Mutating a nanobody against an MmcQ/YjbR family protein

Our target is a putative DNA-binding protein of the MmcQ/YjbR family from Bacteroidota, or possibly one domain of it.

Target sequence: MNIEQLYEYCLNKKAVTEHFPFDDNVLVFKVLGKMFLLTGLDTWEKGEAAINLKCDPDYALELRETYESVEPGYHMSKKHWNTVRVYKGEISPKLLSELIDHSYDLVVKSLPKKIRASL

Starting nanobody: QVQLVESGGGSVQPGESLRLSCQASGRDFSKLSMAWYRQAPGKQRELVARISYDGETKYGDSAWGRFTISRDNTRNTVYLQMTSLNVEDTAVYYCNGFFQDDDSDTDFETYWGRGTQVTVSS

Predicted starting complex, target first:
Amino acid sequence: MNIEQLYEYCLNKKAVTEHFPFDDNVLVFKVLGKMFLLTGLDTWEKGEAAINLKCDPDYALELRETYESVEPGYHMSKKHWNTVRVYKGEISPKLLSELIDHSYDLVVKSLPKKIRASL
Amino acid sequence: QVQLVESGGGSVQPGESLRLSCQASGRDFSKLSMAWYRQAPGKQRELVARISYDGETKYGDSAWGRFTISRDNTRNTVYLQMTSLNVEDTAVYYCNGFFQDDDSDTDFETYWGRGTQVTVSS
């Protein structure tokens, strides 16, 4: 998955918006105002692409034991977020998409019922 | 609410050093990830250095090898030690804070100071 495919995959999800909360480098995708993905665009340019994703704590530990490319979240809750090093090629495009969906779904599930009803 | 107050800016000559400080108040500092950004006239704001709540650091390309970020959680303060300053380092330097609750699905919160001017000229 390249940066253009990441943009398309995330923006095709319902109620997703892109944001640059710090500078023109740190890209954040939000669903209904809540972040589910963070990535530094410079990591994609350097061939060192890394994505931060929310994850169920038990599943996050399993992923970190199974994959060298999955690490505790960088500048994020290490309990609830992973950093996925996409550039290593260990994580298949299919698995990466599933991890993105997992993060999106967790964030949606956390929304107040009134907000979530707007989808 | 978090408030960030920068200090230590000023005018220096090329090759000299400065130390910037940013004092945080209003929330548990030990859970904030902190950063220094800078903006020169006519340029986009850029990362200088970042230090996570657990001490991990990252440096922007322009700061590599010359600047050191550090934090003192007992004084709720983050520092930027700048050495070997040159004219291209002239900018307003901003303190930034980033917070995410570890045990809940709260919003991410970002905080900015008002900035401190650093001027490097002969």

The site includes a target loop around Phe22, another running through Tyr74, His75, Lys78 and His80, and strand residues such as Lys34, Met35 and Lys54. The nanobody meets it with its CDR2 and CDR3 loops and part of its framework. Numbering is sequential along each chain, without an antibody scheme. Every structure and binding effect here is a computed estimate that experiments would have to confirm.

Each step mutates the binder, starting from the best design so far, and is compared with that design.

Q: Does changing phenylalanine 98 to aspartate and aspartate 103 to serine weaken or strengthen the predicted association?

A: It weakens it greatly, and no reliable complex emerges. In CDR3, Phe98 rests against target Phe22, while Asp103 only grazes target His80. Putting a charge beside an aromatic ring in place of a hydrophobic partner is the likelier cost, though neither mutation is tested alone.

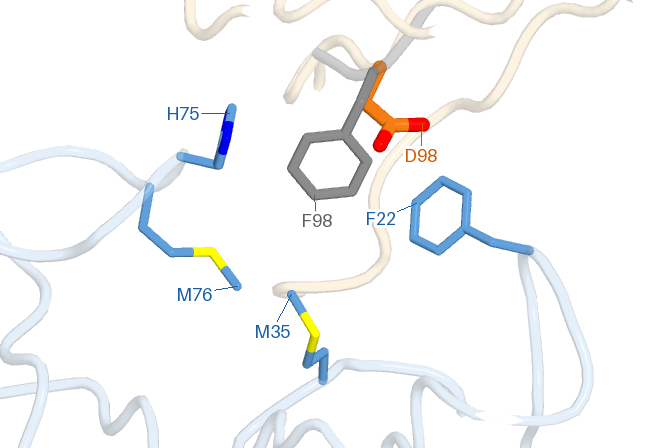
Phenylalanine 98 to aspartate, laid onto the earlier pose, with the old side chain gray, the new one orange and target Phe22, Met35, His75 and Met76 blue. Only one of the repeated predictions is pictured each time, with dashes for its possible hydrogen bonds; the description keeps to bonds found in a majority of the models.

Q: Do serine 52 to histidine, asparagine 96 to tyrosine, aspartate 105 to glutamine and phenylalanine 108 to tyrosine enhance predicted affinity?

A: No, it is much diminished, with no dependable pose. Ser52 in CDR2 lies against target His75, and Asn96 and Phe108 in CDR3 against target Phe22 and Met35, so larger replacements may crowd them. Glutamine also lacks the charge for Asp105's salt bridge to target Lys54.

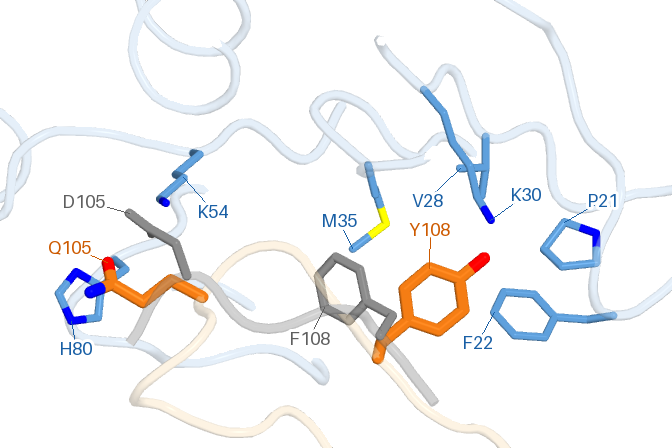
Phenylalanine 108 to tyrosine and aspartate 105 to glutamine, with target Phe22, Met35, Lys54 and His80.

Q: Does threonine 110 to histidine reduce predicted affinity?

A: Yes, it does. This CDR3 threonine touches target Phe22, and histidine reaches Pro21 too, while framework Asp61 loses its salt bridge to target Lys46. A polar ring may suit this nonpolar patch poorly, but the contacts leave the cause uncertain.

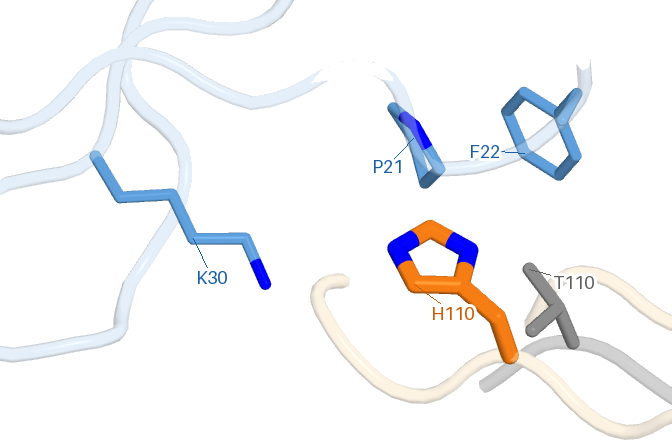
Threonine 110 to histidine, with target Pro21, Phe22 and Lys30.

Q: What do serine 52 to aspartate, glutamate 56 to tyrosine, lysine 58 to asparagine and phenylalanine 108 to asparagine do to predicted affinity?

A: They lower it sharply, leaving the pose unresolved. In CDR2, Glu56 gives up the charge that pairs with target Lys78, and position 52 brings a charge beside target His75; Lys58 has little contact to lose. Asparagine is probably a poor substitute for Phe108 against hydrophobic target Met35.

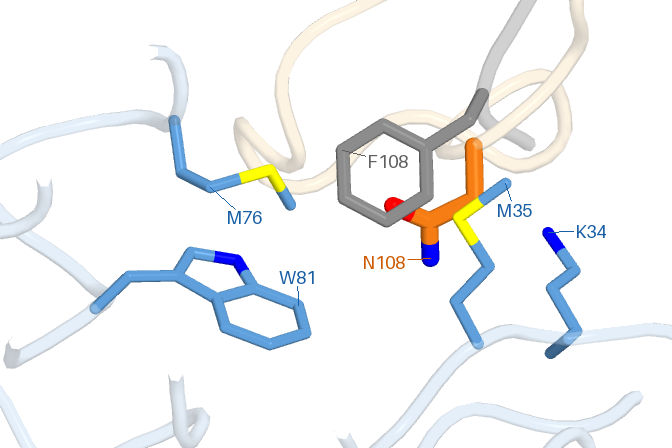
Phenylalanine 108 to asparagine, with target Lys34, Met35, Met76 and Trp81.

Q: True or false: aspartate 103 to asparagine would boost predicted affinity.

A: False; it stays about level. The aspartate only brushes target His80, and asparagine finds no lasting partner, so this CDR3 charge seems to contribute little. We keep the starting design.

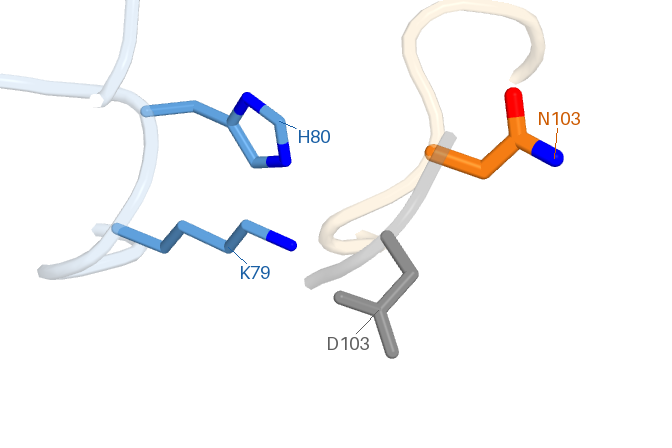
Aspartate 103 to asparagine, with target Lys79 and His80.

Q: Do lysine 31 to isoleucine, glutamate 56 to serine, threonine 57 to lysine and threonine 110 to phenylalanine weaken or strengthen the modelled association?

A: They weaken it greatly, and the binder cannot be placed reliably. Lys31 in CDR1 has no steady partner, but serine cannot reproduce Glu56's salt bridge to target Lys78. The other mutations may disturb Thr57's backbone hydrogen bond to target Tyr74 or crowd target Phe22.

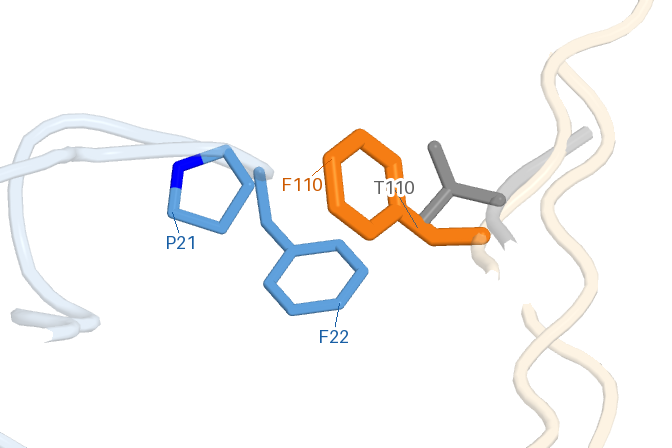
Threonine 110 to phenylalanine, with target Pro21 and Phe22.

Q: Does the lysine 58 to aspartate variant show enhanced predicted affinity?

A: Yes, enhanced, and we carry it forward. The CDR2 lysine skims target Asp42 and Tyr74, the aspartate skims Tyr74 and His75, and binder Asn96 and Thr110 lose their packing on target Phe22. These contacts do not explain the gain, though a negative charge may suit a target loop bearing Lys78 and Lys79.

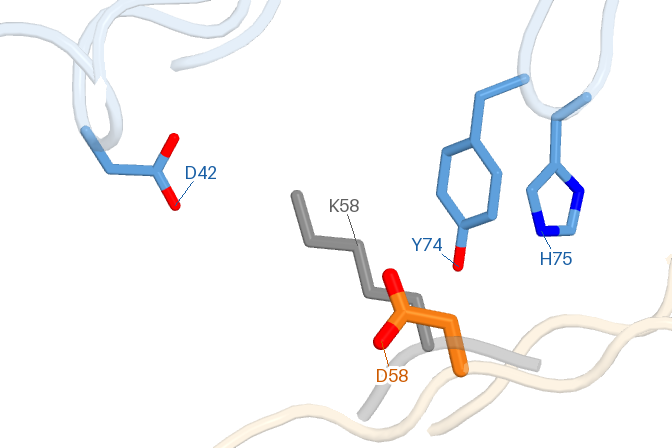
Lysine 58 to aspartate, with target Asp42, Tyr74 and His75.

Q: Does aspartate 102 to glutamate reduce predicted affinity?

A: No, it leaves it about as is. The longer CDR3 acid still lies against target Ser77 and keeps a backbone hydrogen bond to His80, but drops the hydrogen bond to Ser77. Either length seems tolerated, and aspartate stays.

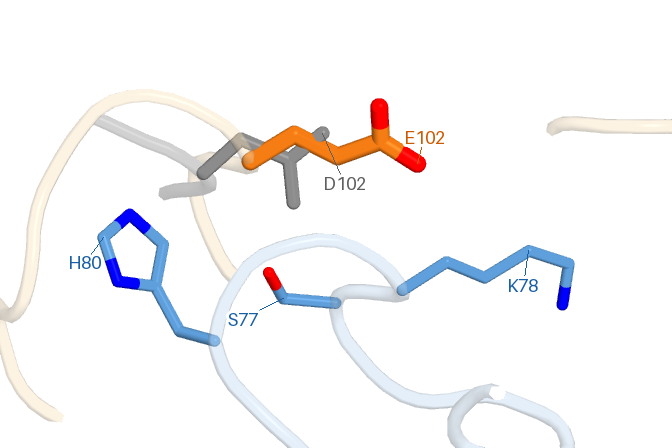
Aspartate 102 to glutamate, with target Ser77, Lys78 and His80.

Q: What does aspartate 105 to isoleucine do to predicted affinity?

A: It lowers it. Asp105 here makes a backbone hydrogen bond to target Lys34, whereas isoleucine leans on target Ser110. Binder Asn96 and Thr110 regain target Phe22, apparently without compensating. An acid probably suits the neighborhood of target Lys34 and Lys54 better than a hydrocarbon.

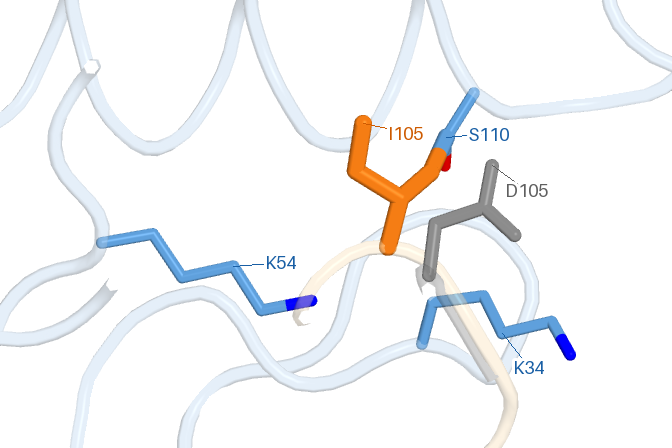
Aspartate 105 to isoleucine, with target Lys34, Lys54 and Ser110.

Q: True or false: aspartate 58 to lysine, phenylalanine 98 to tryptophan, phenylalanine 99 to isoleucine and glutamine 100 to glutamate would boost predicted affinity.

A: False; it falls steeply, with no convincing complex. The helpful mutation at 58 is undone, and tryptophan may be too bulky against target Phe22. Gln100, which hydrogen-bonds to the backbone of target Ser77, loses its side-chain donor. Phe99 has no regular target contact.

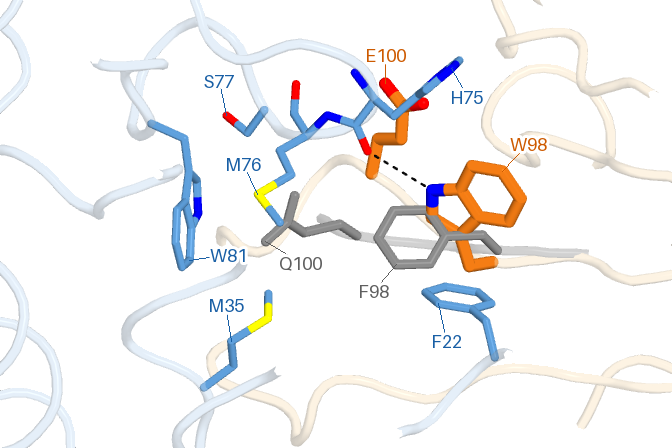
Glutamine 100 to glutamate and phenylalanine 98 to tryptophan, with target Phe22, Met35, Met76 and Ser77.

Q: Do serine 33 to asparagine, threonine 57 to isoleucine, aspartate 102 to glutamate and phenylalanine 108 to proline weaken or strengthen the predicted association?

A: They strengthen it greatly, and all are carried forward. In CDR1, Asn33 hydrogen-bonds to the backbone of target His75, where serine had no steady contact. Ile57, like threonine, only skirts the target. Glu102 keeps its hold on target Ser77 and reaches the backbone of Lys78 and Lys79, while Pro108 keeps target Met35 and trades Pro21 for Trp81.

Binder Tyr53 and Glu56 also gain hydrogen bonds to the target's His75 to Lys78 stretch, and Asp54 a salt bridge to Lys78. A better fit along this loop is a plausible cause, but no mutation can claim the credit; Glu102 alone was neutral.

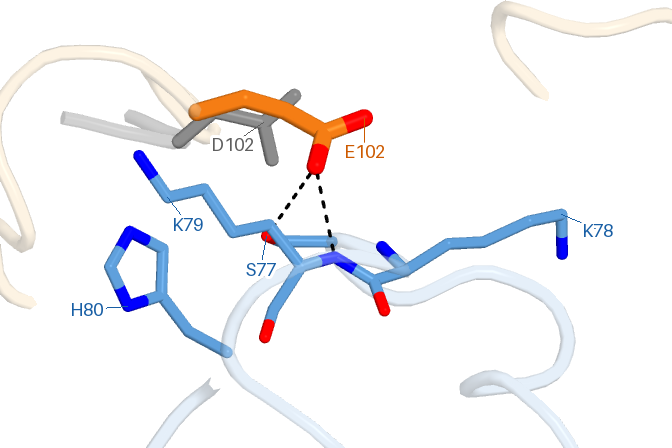
Aspartate 102 to glutamate, with target Ser77, Lys78, Lys79 and His80.

Q: Does the threonine 110 to tyrosine variant show enhanced predicted affinity?

A: No, it is comparable, so threonine stays. Tyrosine extends the contact from target Phe22 to Pro21 and Met35 and hydrogen-bonds to Lys30. Binder Tyr53, however, loses its bond to the backbone of target Lys78, and the changes may cancel.

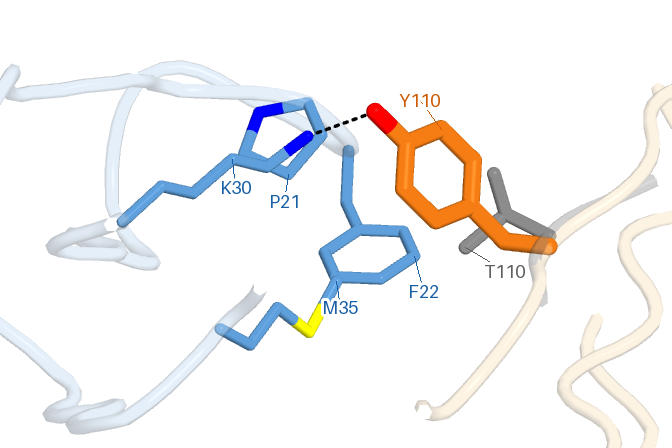
Threonine 110 to tyrosine, with target Pro21, Phe22, Lys30 and Met35.

Q: Do tyrosine 53 to asparagine, aspartate 58 to asparagine, asparagine 96 to threonine and aspartate 107 to glutamate reduce predicted affinity?

A: Yes, severely, and the pose becomes uncertain. Tyr53 hydrogen-bonds to the target backbone at Lys78 and Asp107 at Met35, Asp58 now bonds to target Tyr74, and Asn96 touches target Phe22. Such contacts depend on length and geometry, so even mild substitutions could upset them.

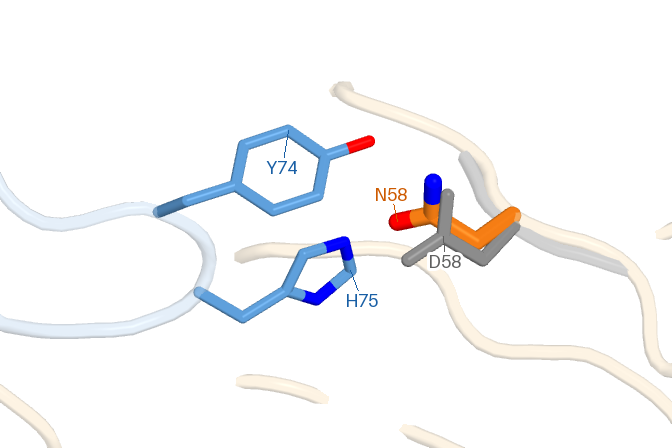
Aspartate 58 to asparagine, laid onto the earlier pose, with target Tyr74 and His75.

Q: What do tyrosine 53 to phenylalanine, aspartate 54 to histidine, isoleucine 57 to phenylalanine and phenylalanine 98 to tyrosine do to predicted affinity?

A: They lower it greatly, with no trustworthy pose. CDR2 loses the Tyr53 hydroxyl and the Asp54 charge, both directed toward target Lys78, and gains bulk near target Tyr74. Tyrosine at 98 may also push a hydroxyl among nonpolar target Phe22, Met35 and Met76.

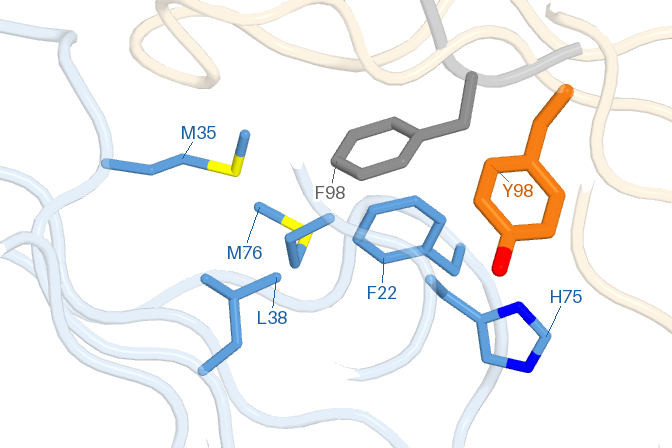
Phenylalanine 98 to tyrosine, with target Phe22, Met35, Leu38, His75 and Met76.

Q: True or false: arginine 50 to glycine would boost predicted affinity.

A: False; it drops sharply. This CDR2 arginine lies against target His75, which glycine cannot do. Binder Glu56 loses its hydrogen bonds to His75 and Tyr53 its bond to target Lys78, although Gln100 gains contact with target Trp81. Arginine seems to brace the surrounding loop, and glycine's flexibility may add to the cost.

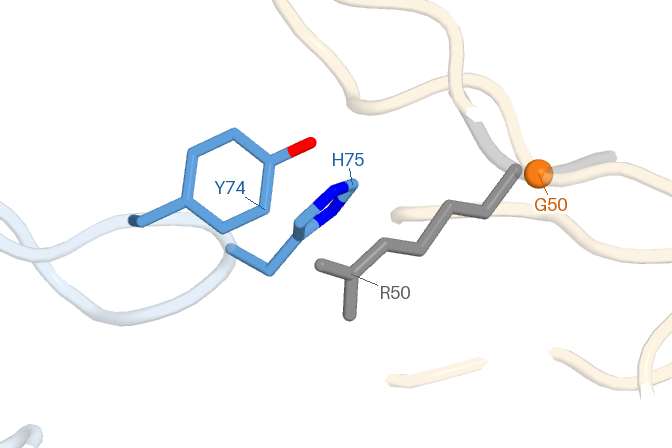
Arginine 50 to glycine, with target Tyr74 and His75.

Q: Do leucine 32 to isoleucine and threonine 110 to isoleucine weaken or strengthen the modelled association?

A: They strengthen it, and both are kept, although Tyr53 loses its bond to target Lys78. Ile110 spreads from target Phe22 onto Pro21 and Met35, a nonpolar patch that should welcome a compact hydrophobic side chain. Position 32 in CDR1 makes no steady contact either way, but could contribute indirectly.

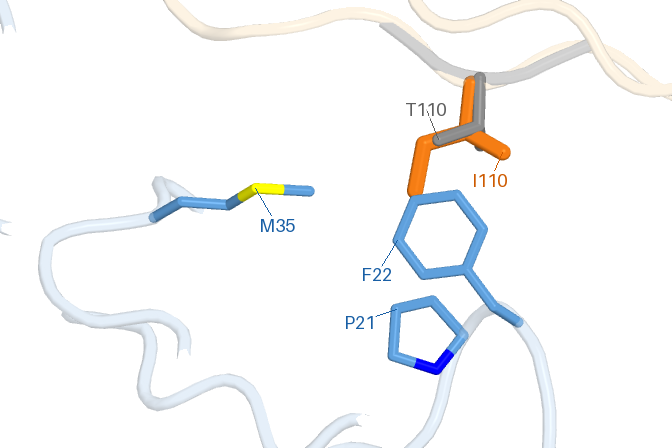
Threonine 110 to isoleucine, with target Pro21, Phe22 and Met35.

Q: Do serine 52 to glycine and isoleucine 110 to phenylalanine enhance predicted affinity?

A: No, it is greatly diminished. Glycine almost lets go of target His75, and phenylalanine keeps target Pro21 and Phe22 but loses Met35. Binder Tyr53 and Asp54 find new backbone partners, while Glu56 loses its bonds to target His75 and Lys78. Since the similarly sized tyrosine was tolerated at 110, a loosened CDR2 is the likelier explanation.

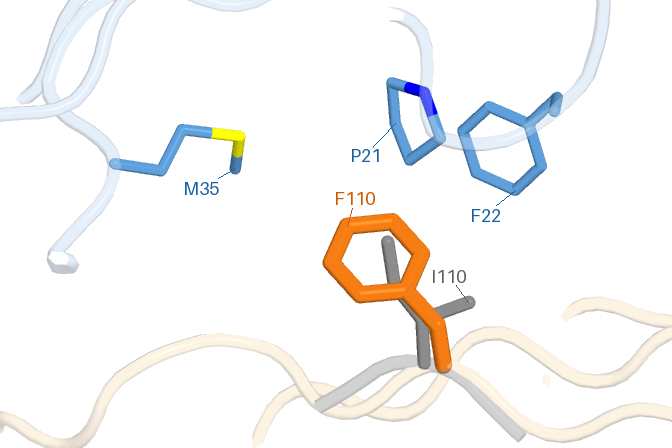
Isoleucine 110 to phenylalanine, with target Pro21, Phe22 and Met35.

Q: Do aspartate 105 to glutamate and aspartate 107 to lysine reduce predicted affinity?

A: Yes, sharply. Glu105 keeps neither the salt bridge to target Lys54 nor the contact with His80. Lys107 loses the hydrogen bond to the backbone of target Met35 and sits close to target Lys34, where like charges probably repel. Binder Glu56 also slips from target His75.

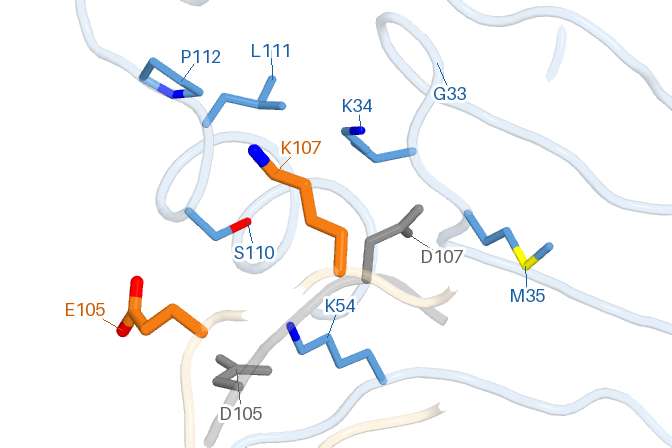
Aspartate 107 to lysine and aspartate 105 to glutamate, with target Lys34, Met35 and Lys54.

The best design overall carries Ile32, Asn33, Ile57, Asp58, Glu102, Pro108 and Ile110. It is predicted to bind far better than the start, with a confidently modelled interface.

Final nanobody: QVQLVESGGGSVQPGESLRLSCQASGRDFSKINMAWYRQAPGKQRELVARISYDGEIDYGDSAWGRFTISRDNTRNTVYLQMTSLNVEDTAVYYCNGFFQDEDSDTDPEIYWGRGTQVTVSS

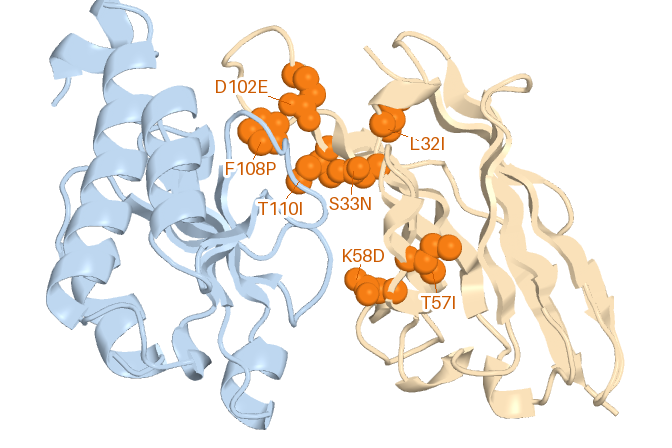
The final complex, with the target pale blue, the binder pale orange and the side chains that differ from the start as orange spheres.

So what does this target want? Around its Pro21, Phe22, Met35 and Trp81, the predictions favor nonpolar cover from binder Phe98, Pro108 and Ile110, with framework Tyr37 and Trp112 also on Phe22. Around target Tyr74 and His75, they favor Arg50, a small serine at 52, and hydrogen bonds from Asn33, Glu56 and Asp58. Along the target's basic edge, they favor acids: Asp54 and Glu56 at Lys78, Glu102 on the neighboring backbone, Asp105 at Lys54 and Asp107 beside Lys34.

They argue against glycine at binder position 50, lysine at 58, isoleucine at 105 and histidine at 110. Replacing Phe98 or Ser52, or putting a positive charge at 107, also looks unfavorable, though that evidence comes only from combined mutations.